Shaping a minibinder for a rhodanese domain-containing protein

The surface this binder covers is formed by short stretches of helix and their neighbouring loops, rich in leucine, proline and alanine and bordered by arginines. It belongs to a rhodanese domain-containing protein from Bacillota. The binder has 64 residues and meets the target mainly through its second and third helices.

Target sequence: MKHKKIVFVCTGNTCRSPMAEAALKEELRKRKIRWYSVSSAGLRAKDGAPMSENSRRALQEAGIPVSETFASRRLTPKILSEAYAVVCMTEEQARLLAPAPNVTCMYALAGRDIPDPYGQGTDVYRATLRAIAECMPSVIRGLDIKNEK

Starting binder: EAELFARAEELMARGSASATRRNLRRLKKAGVPESVFKRLLDIYHAFLLDRIARGVPDDGNDSQ

In silico complex, binder last:
């Protein structure tokens, strides 16, 4: 049986969605939840770009593992159709993809949009990661992520 | 059924993303076969994502 794919989506796939990917992976690991794969993509991403240094730093400071092979990727119809759930960082991003039944957003799951930290200082990236991490219990509940096949 | 797919592609070629989303919502609410809806949705997403990747503005917000 294939793992259920959870895909976080932001614009560039270098700032927000990589941090969301890392945060959920770590939360699932802590809960010993298997059978899900977590990845990310961007609406206007270029393939192969590295994660933002500020995002990488924020993850390291939070003790969340950072993939040394992370590379950005553009959201494609195939990624979208094959996912168990696509979670956009903002409600507006999710509206672009409606009425796809597997698309939702952080606002719908956890009550808050995740604003774009691009172009701002490291403190904004730390606050952004904190907001993302605080949403993960609600994401797990809202996507009905279970510790079973 | 072929006519629905041709119409969807025609509307998207003319840049009618908002109209297409409206029509897709109407069709889902009307209970069209799931396989037909899924194919229409795939066509819509292919056009939308291509436009976004090329930097063509749509009804949606463009943020970085």
């Amino acid at each position: 049986m294939k793992h259920k794919k959870i895909v976080f989506v932001c614009t560039g796939n270098t700032c927000r969605s990589p941090m969301a990917e890392a945060a959920l992976k770590e939360e699932l690991r802590k809960r010993k939840i298997r059978w899900y794969s977590v990845s990310s993509a961007g609406l206007r991403a270029k393939d192969g770009a590295p994660m933002s240094e500020n995002s990488r730093r924020a993850l390291q400071e939070a003790g969340i593992p950072v993939s040394e092979t992370f590379a950005s990727r553009r959201l494609t119809p195939k990624i979208l159709s094959e996912a168990y759930a696509v979670v956009c960082m903002t409600e507006e991003q999710a509206r672009l993809l409606a009425p796809a039944p597997n698309v939702t957003c952080m606002y719908a799951l956890a009550g808050r949009d995740i604003p774009d930290p691009y172009g701002q200082g490291t403190d904004v990236y730390r606050a952004t990661l904190r907001a993302i991490a605080e949403c993960m219990p609600s994401v797990i509940r809202g996507l009905d992520i279970k510790n079973e096949k | 059924e072929a006519e629905l797919f041709a119409r969807a592609e025609e509307l998207m070629a003319r840049g009618s993303a908002s109209a297409t989303r409206r029509n897709l919502r109407r069709l889902k609410k009307a209970g069209v076969p799931e396989s037909v809806f899924k194919r229409l949705l795939d066509i819509y997403h292919a056009f939308l994502l291509d436009r976004i990747a090329r930097g063509v503005p749509d009804d949606g917000n463009d943020s970085q």

Every structure here is modelled, and every verdict on binding is computed from such models rather than measured. Each candidate is made by editing the baseline, the best binder so far, and is compared with it.

Would Y44->P + L48->Y leave the binder holding the target any differently from the baseline?

Prediction: Yes, more weakly. On helix 3, Y44 hydrogen-bonds to the backbone of target L96, while L48 rests against that same residue. The candidate has no reliable placement. Proline removes the bonding hydroxyl and tends to break helices, making it a plausible cause, though the bulkier tyrosine at 48 may contribute.

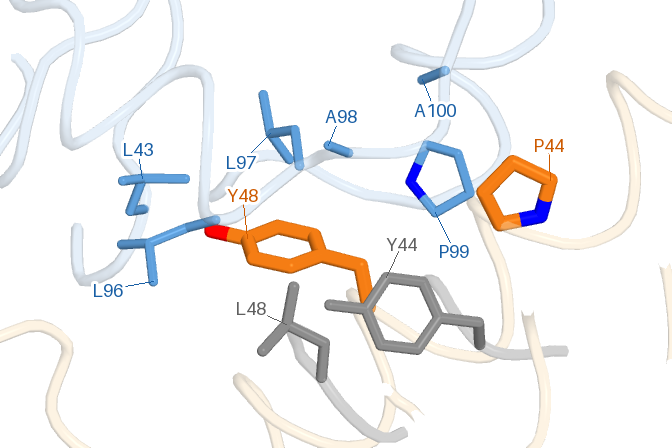
Y44->P + L48->Y, with old side chains in gray, new ones in orange and target residues, including L96 and L97, in blue. Throughout, dashed lines are the polar contacts of just the one model drawn; the description keeps to bonds found in a majority of the models.

In terms of binding, is L24->Q + L41->I + L48->V + L49->V an improvement or a regression?

Prediction: A regression. In that order, the four leucines cover target P99, A100, L96 and the stretch L75 to P77. With one made polar and three reshaped, the binder finds no convincing position. Disturbed hydrophobic packing is a likely reason, but no single edit can be blamed.

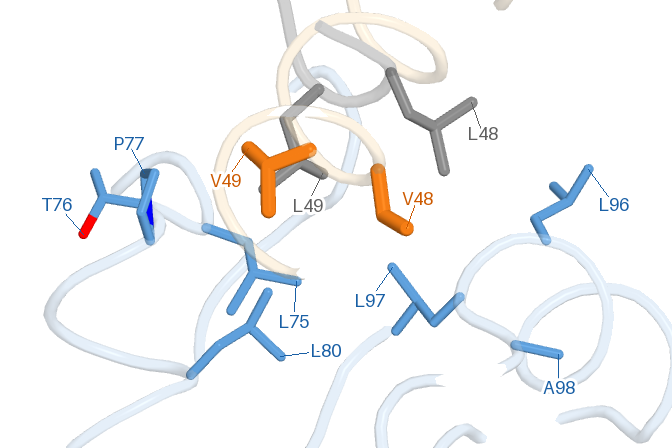
L48->V + L49->V beside target L75, T76, P77 and L96.

Would R25->M hurt the binder's grip on the target?

Prediction: No, binding should hold steady. Methionine lies against target P99 from helix 2 as arginine does, suggesting that the charge is dispensable. Binder H45 loses its packing against target L97 at no evident cost. A tie leaves the baseline in place.

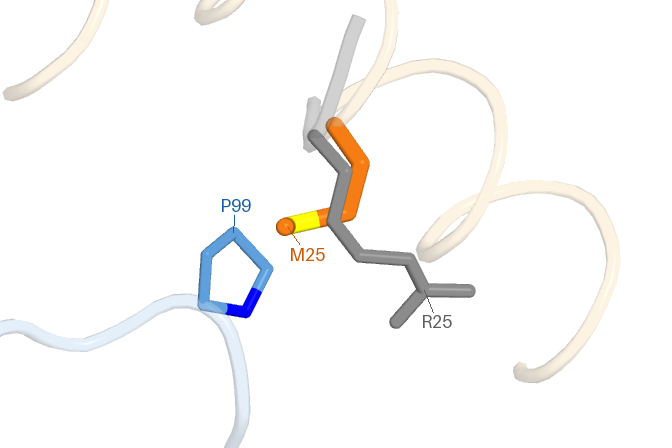
R25->M beside target P99.

Gain, loss or no change from R25->E + D50->G?

Prediction: No change. Glutamate only grazes target P99, and position 50 on helix 3 has no lasting contact either way. Binder F37 and L41 let go of target P99 and A100, while Y44 moves its hydrogen bond from the backbone of target L96 to that of A98. Binder R21 perhaps compensates by bonding to the same A98 backbone and leaning on P99.

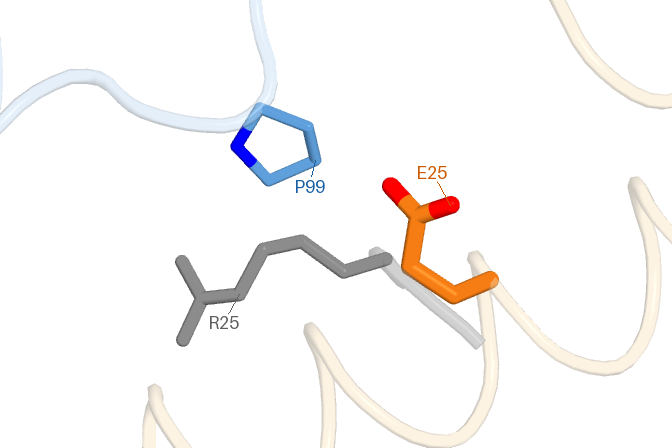
R25->E beside target P99.

Would K28->F + L41->M + L48->S + N61->T make the binder bind any differently?

Prediction: Yes, more weakly. Binder K28 on helix 2 and N61 in the tail only skim the target, whereas L41 and L48 sit against its A100 and L96. No dependable bound arrangement emerges. A small polar serine may suit that nonpolar patch poorly, but the edits cannot be separated.

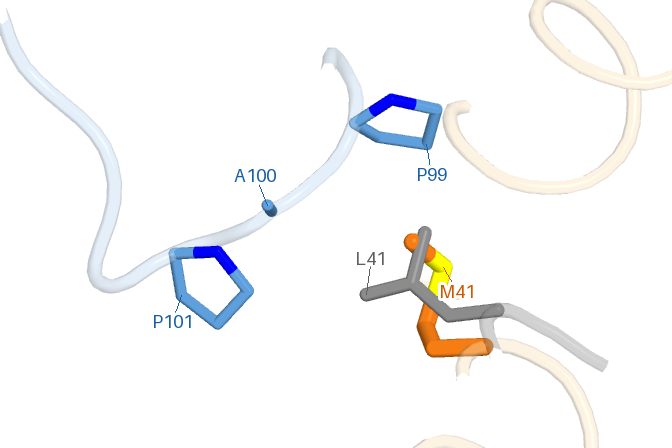
L41->M beside target P99, A100 and P101.

Is R25->G + Y44->F + A46->V + L49->N an improvement or a regression in binding?

Prediction: A regression. Phenylalanine lacks the hydroxyl that Y44 offers the backbone of target L96, and polar asparagine replaces the leucine covering target L75 to P77. Glycine strips away a side chain that meets target P99, while A46 only brushes target P77. Any of these could matter, and the candidate's placement is too uncertain to tell.

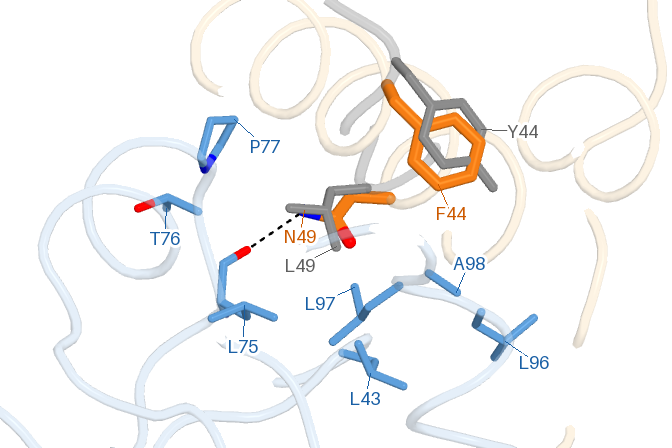
Y44->F + L49->N beside target L75, T76, P77 and L96.

Would R25->Y loosen the binder's hold?

Prediction: No, binding should stay level. The binder shifts on the target, but tyrosine still meets target P99. Aromatic rings often pair well with proline, yet this one brings no advantage, so position 25 appears permissive.

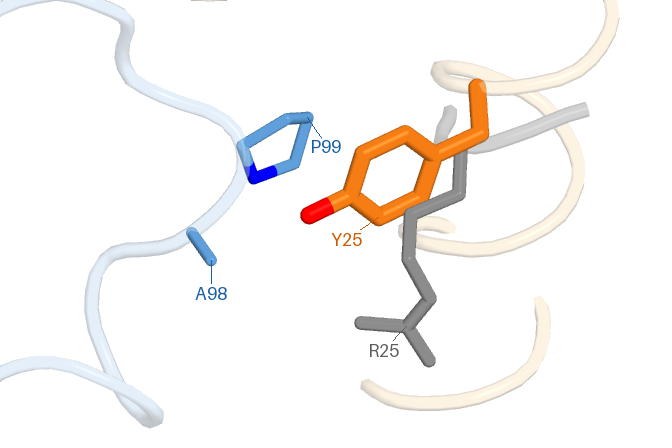
R25->Y beside target A98 and P99.

Gain, loss or no change from L41->K + A53->L?

Prediction: Loss. Along helix 3, L41 contacts target A100 and A53 contacts target R74. The candidate cannot be placed with confidence. Lysine may bring a charge into a nonpolar contact, or leucine may crowd a space that suits alanine.

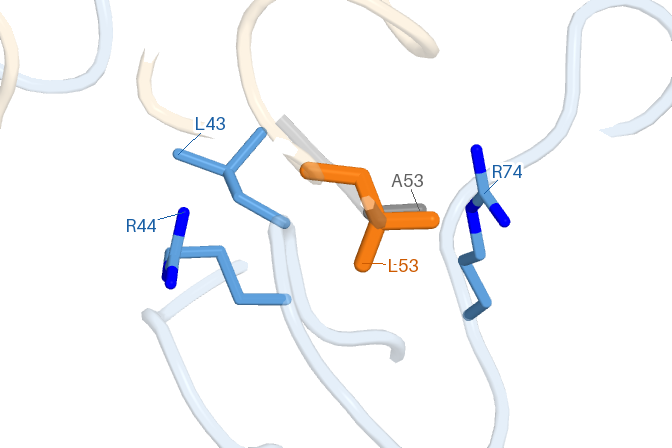
A53->L beside target L43, R44 and R74.

Would the binder engage the target any differently with A8->L + K28->L?

Prediction: Yes, more strongly. Position 8 on helix 1 has no regular contact before or after. On helix 2, K28 grazes target P99 and P101, and L28 grazes only P99. These contacts explain little, though leucine may suit the proline-rich loop better or steady the binder's fold. Both edits enter the baseline.

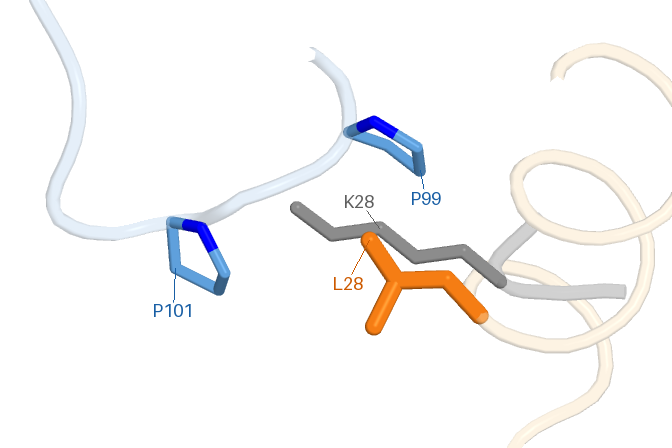
K28->L beside target P99 and P101.

For binding, is R21->Y an improvement or a regression over this baseline?

Prediction: A large regression. In the baseline, R21 on helix 2 lies against target A98, and with tyrosine there is no trustworthy bound position. A rigid ring may not fit where a slender, flexible chain can follow the loop.

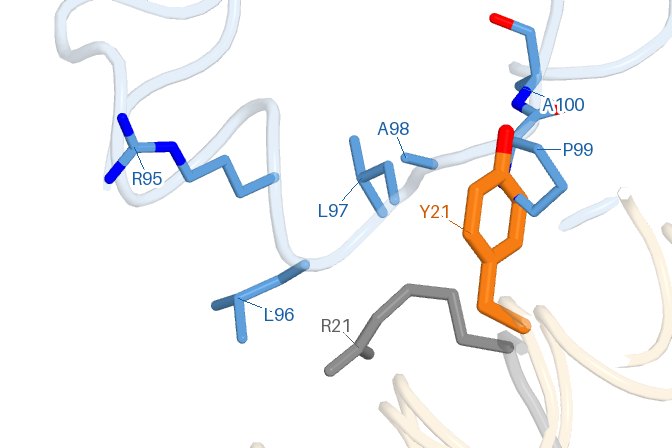
R21->Y, laid onto the earlier design's pose, near target R95, L96, A98 and P99.

Would R21->E hurt the binder's grip?

Prediction: Yes, it should weaken binding. Glutamate keeps the contact with target A98 and adds P99, but the binder shifts. Its Y44 and H45 gain contacts around target P99 and A100, while its R25 and L41 lose theirs. Arginine may seat helix 2 better, and new contacts need not mean a better interface.

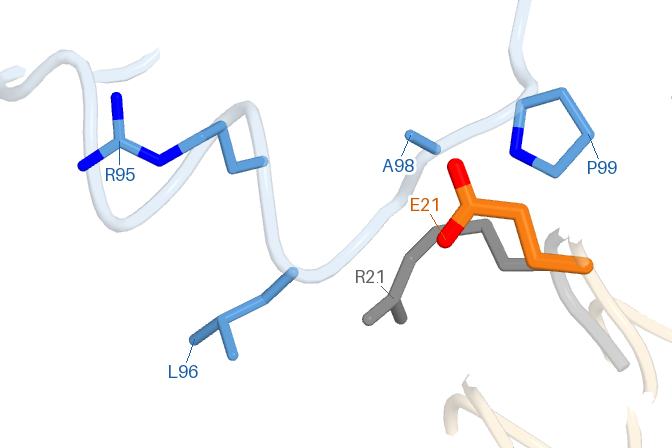
R21->E beside target R95, L96, A98 and P99.

Gain, loss or no change from L41->R + I52->T?

Prediction: A large loss. Binder L41 meets target A100, and I52, late in helix 3, nestles among target L43, R44 and L96, with a backbone hydrogen bond to R44. The candidate has no credible placement. Both edits put polar groups into hydrophobic contacts, so either could be responsible.

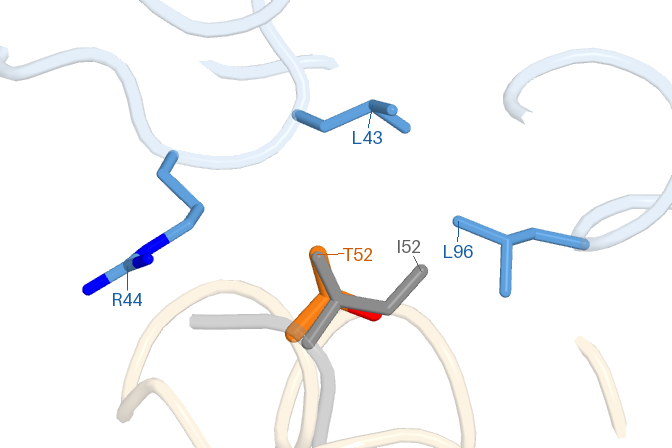
I52->T beside target L43, R44 and L96.

Would R25->K + Y44->R + L48->I + D62->E leave the binder binding any differently?

Prediction: Yes, far more weakly. Three edits are conservative: at 25 facing target P99, at 48 facing target L96 and L97, and at 62 in the tail, which has no stable contact. Replacing Y44, the partner of the target's L96 backbone, is the sharpest chemical change. It remains only a suspect, since the edits come together and the bound arrangement is unresolved.

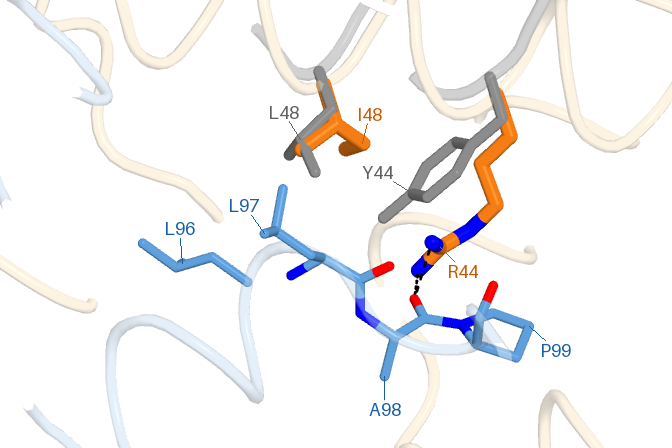
Y44->R + L48->I beside target L96, L97, A98 and P99.

Does L24->F improve binding or set it back?

Prediction: Neither; it performs on par. Phenylalanine reaches target P99 from helix 2 just as leucine does. Binder L41 trades target A100 for P101, and binder Y44 and H45 pick up P99 as R25 releases it. The exchanges seem to cancel, and L24 stays.

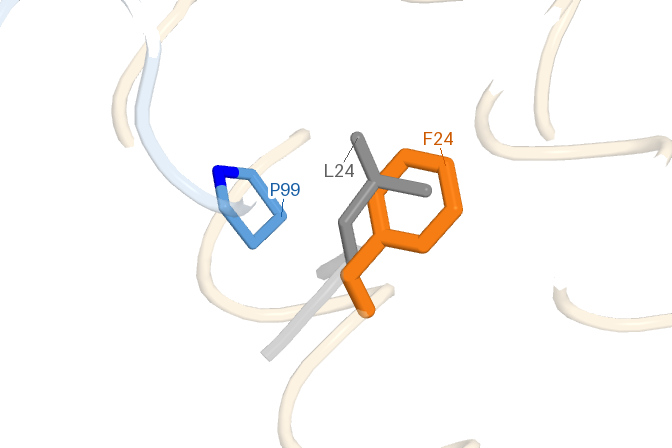
L24->F beside target P99.

Would R51->Q weaken the binder's hold on the target?

Prediction: No, it should improve it. Neither residue at this helix 3 position keeps contact with the target. Elsewhere, binder R21 moves from target A98 to L96, and D58 in the binder's tail also settles against L96. The benefit looks indirect, perhaps from less positive charge near an arginine-edged surface. Q51 joins the baseline.

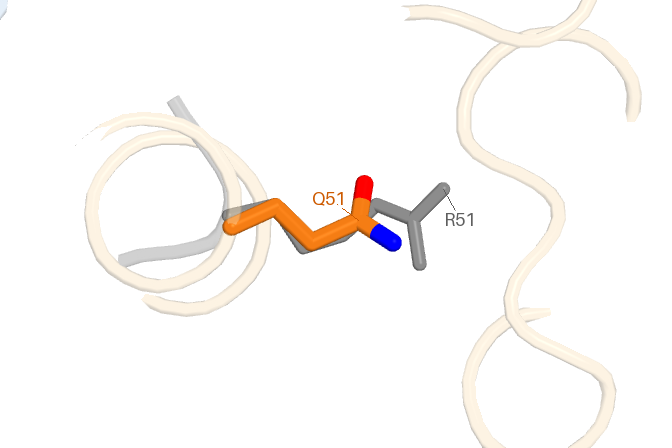
R51->Q, with no target residue near enough to be drawn.

Gain, loss or no change from E1->D + E9->D + P33->E + D42->T?

Prediction: Gain. Loop positions 1 and 33 and helix 1 position 9 make no sustained contact in either form. On helix 3, D42 brushes target P77 and S81, and T42 brushes only P77. The contacts do not explain the gain, and all four edits carry forward together.

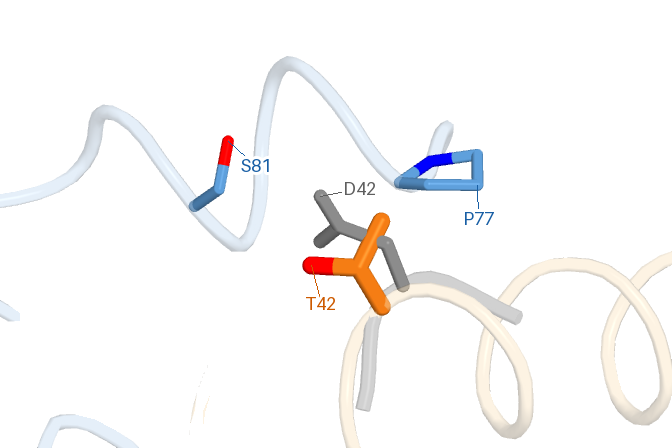
D42->T beside target P77 and S81.

Would L28->K leave the binder holding the target any differently?

Prediction: Yes, more weakly. Lysine skims target P99 and P101 where leucine skims only P99, and binder D58 comes off target L96. This reversal isolates position 28 and shows that leucine helps in its own right, possibly because an uncharged side chain better suits the prolines. L28 stays.

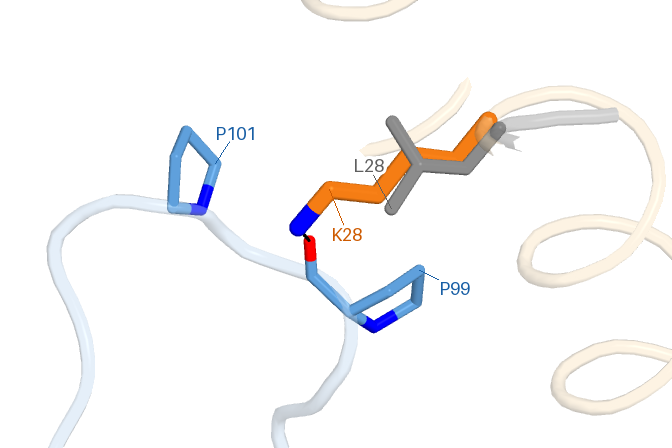
L28->K beside target P99 and P101.

In terms of binding, is L48->V an improvement or a regression?

Prediction: An improvement. Leucine presses against target L96 and L97, whereas valine touches them only lightly. Binder I52 now rests on target L96 and binder R21 on target A98, so the shorter side chain may let others settle. V48 is kept. It also appears in an earlier losing combination, which shows why a group's result cannot be assigned to each member.

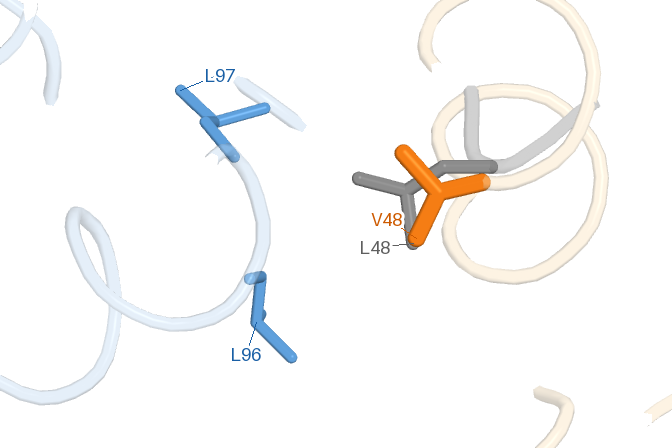
L48->V beside target L96 and L97.

The best design overall carries E1->D + A8->L + E9->D + K28->L + P33->E + D42->T + L48->V + R51->Q. It is predicted to bind far better than the start, and its interface is modelled with confidence.

Final binder: DAELFARLDELMARGSASATRRNLRRLLKAGVEESVFKRLLTIYHAFVLDQIARGVPDDGNDSQ

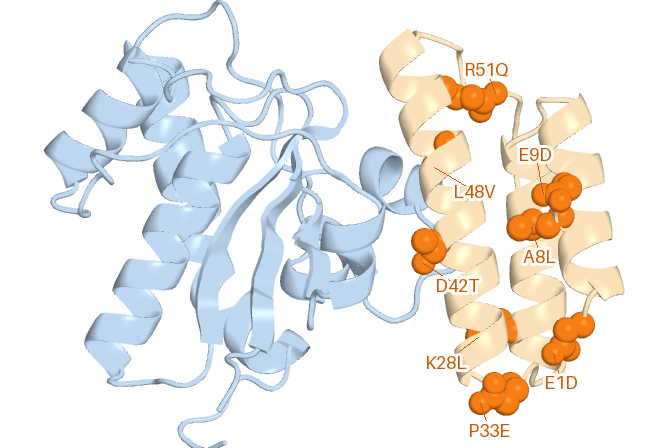
The whole final complex, with the target pale blue, the binder pale orange and side chains that differ from the start as orange spheres.

The predictions favor a binder whose helix 3 lays nonpolar side chains along the target: L41 on its P99 and A100, L49 on its L75 to P77, and I52 among its L43, R44 and L96. Between them, binder Y44 and H45 hydrogen-bond to the backbones of target L96 and L97, and in the tail D58 forms a salt bridge with target R95. Support for positions 41, 44, 49 and 52 comes from contacts and combined edits, and for 45 and 58 from contacts alone.

On helix 2, the predictions favor arginine at 21, despite the like charge of nearby target R95, leucine or phenylalanine at 24, and leucine over lysine at 28, while 25 accepts varied side chains. On helix 3, they prefer valine to leucine at 48 and glutamine to arginine at 51. They argue against tyrosine or glutamate at 21 and, less certainly, against positive charge at 41, replacing Y44, and polar side chains at 49 or 52.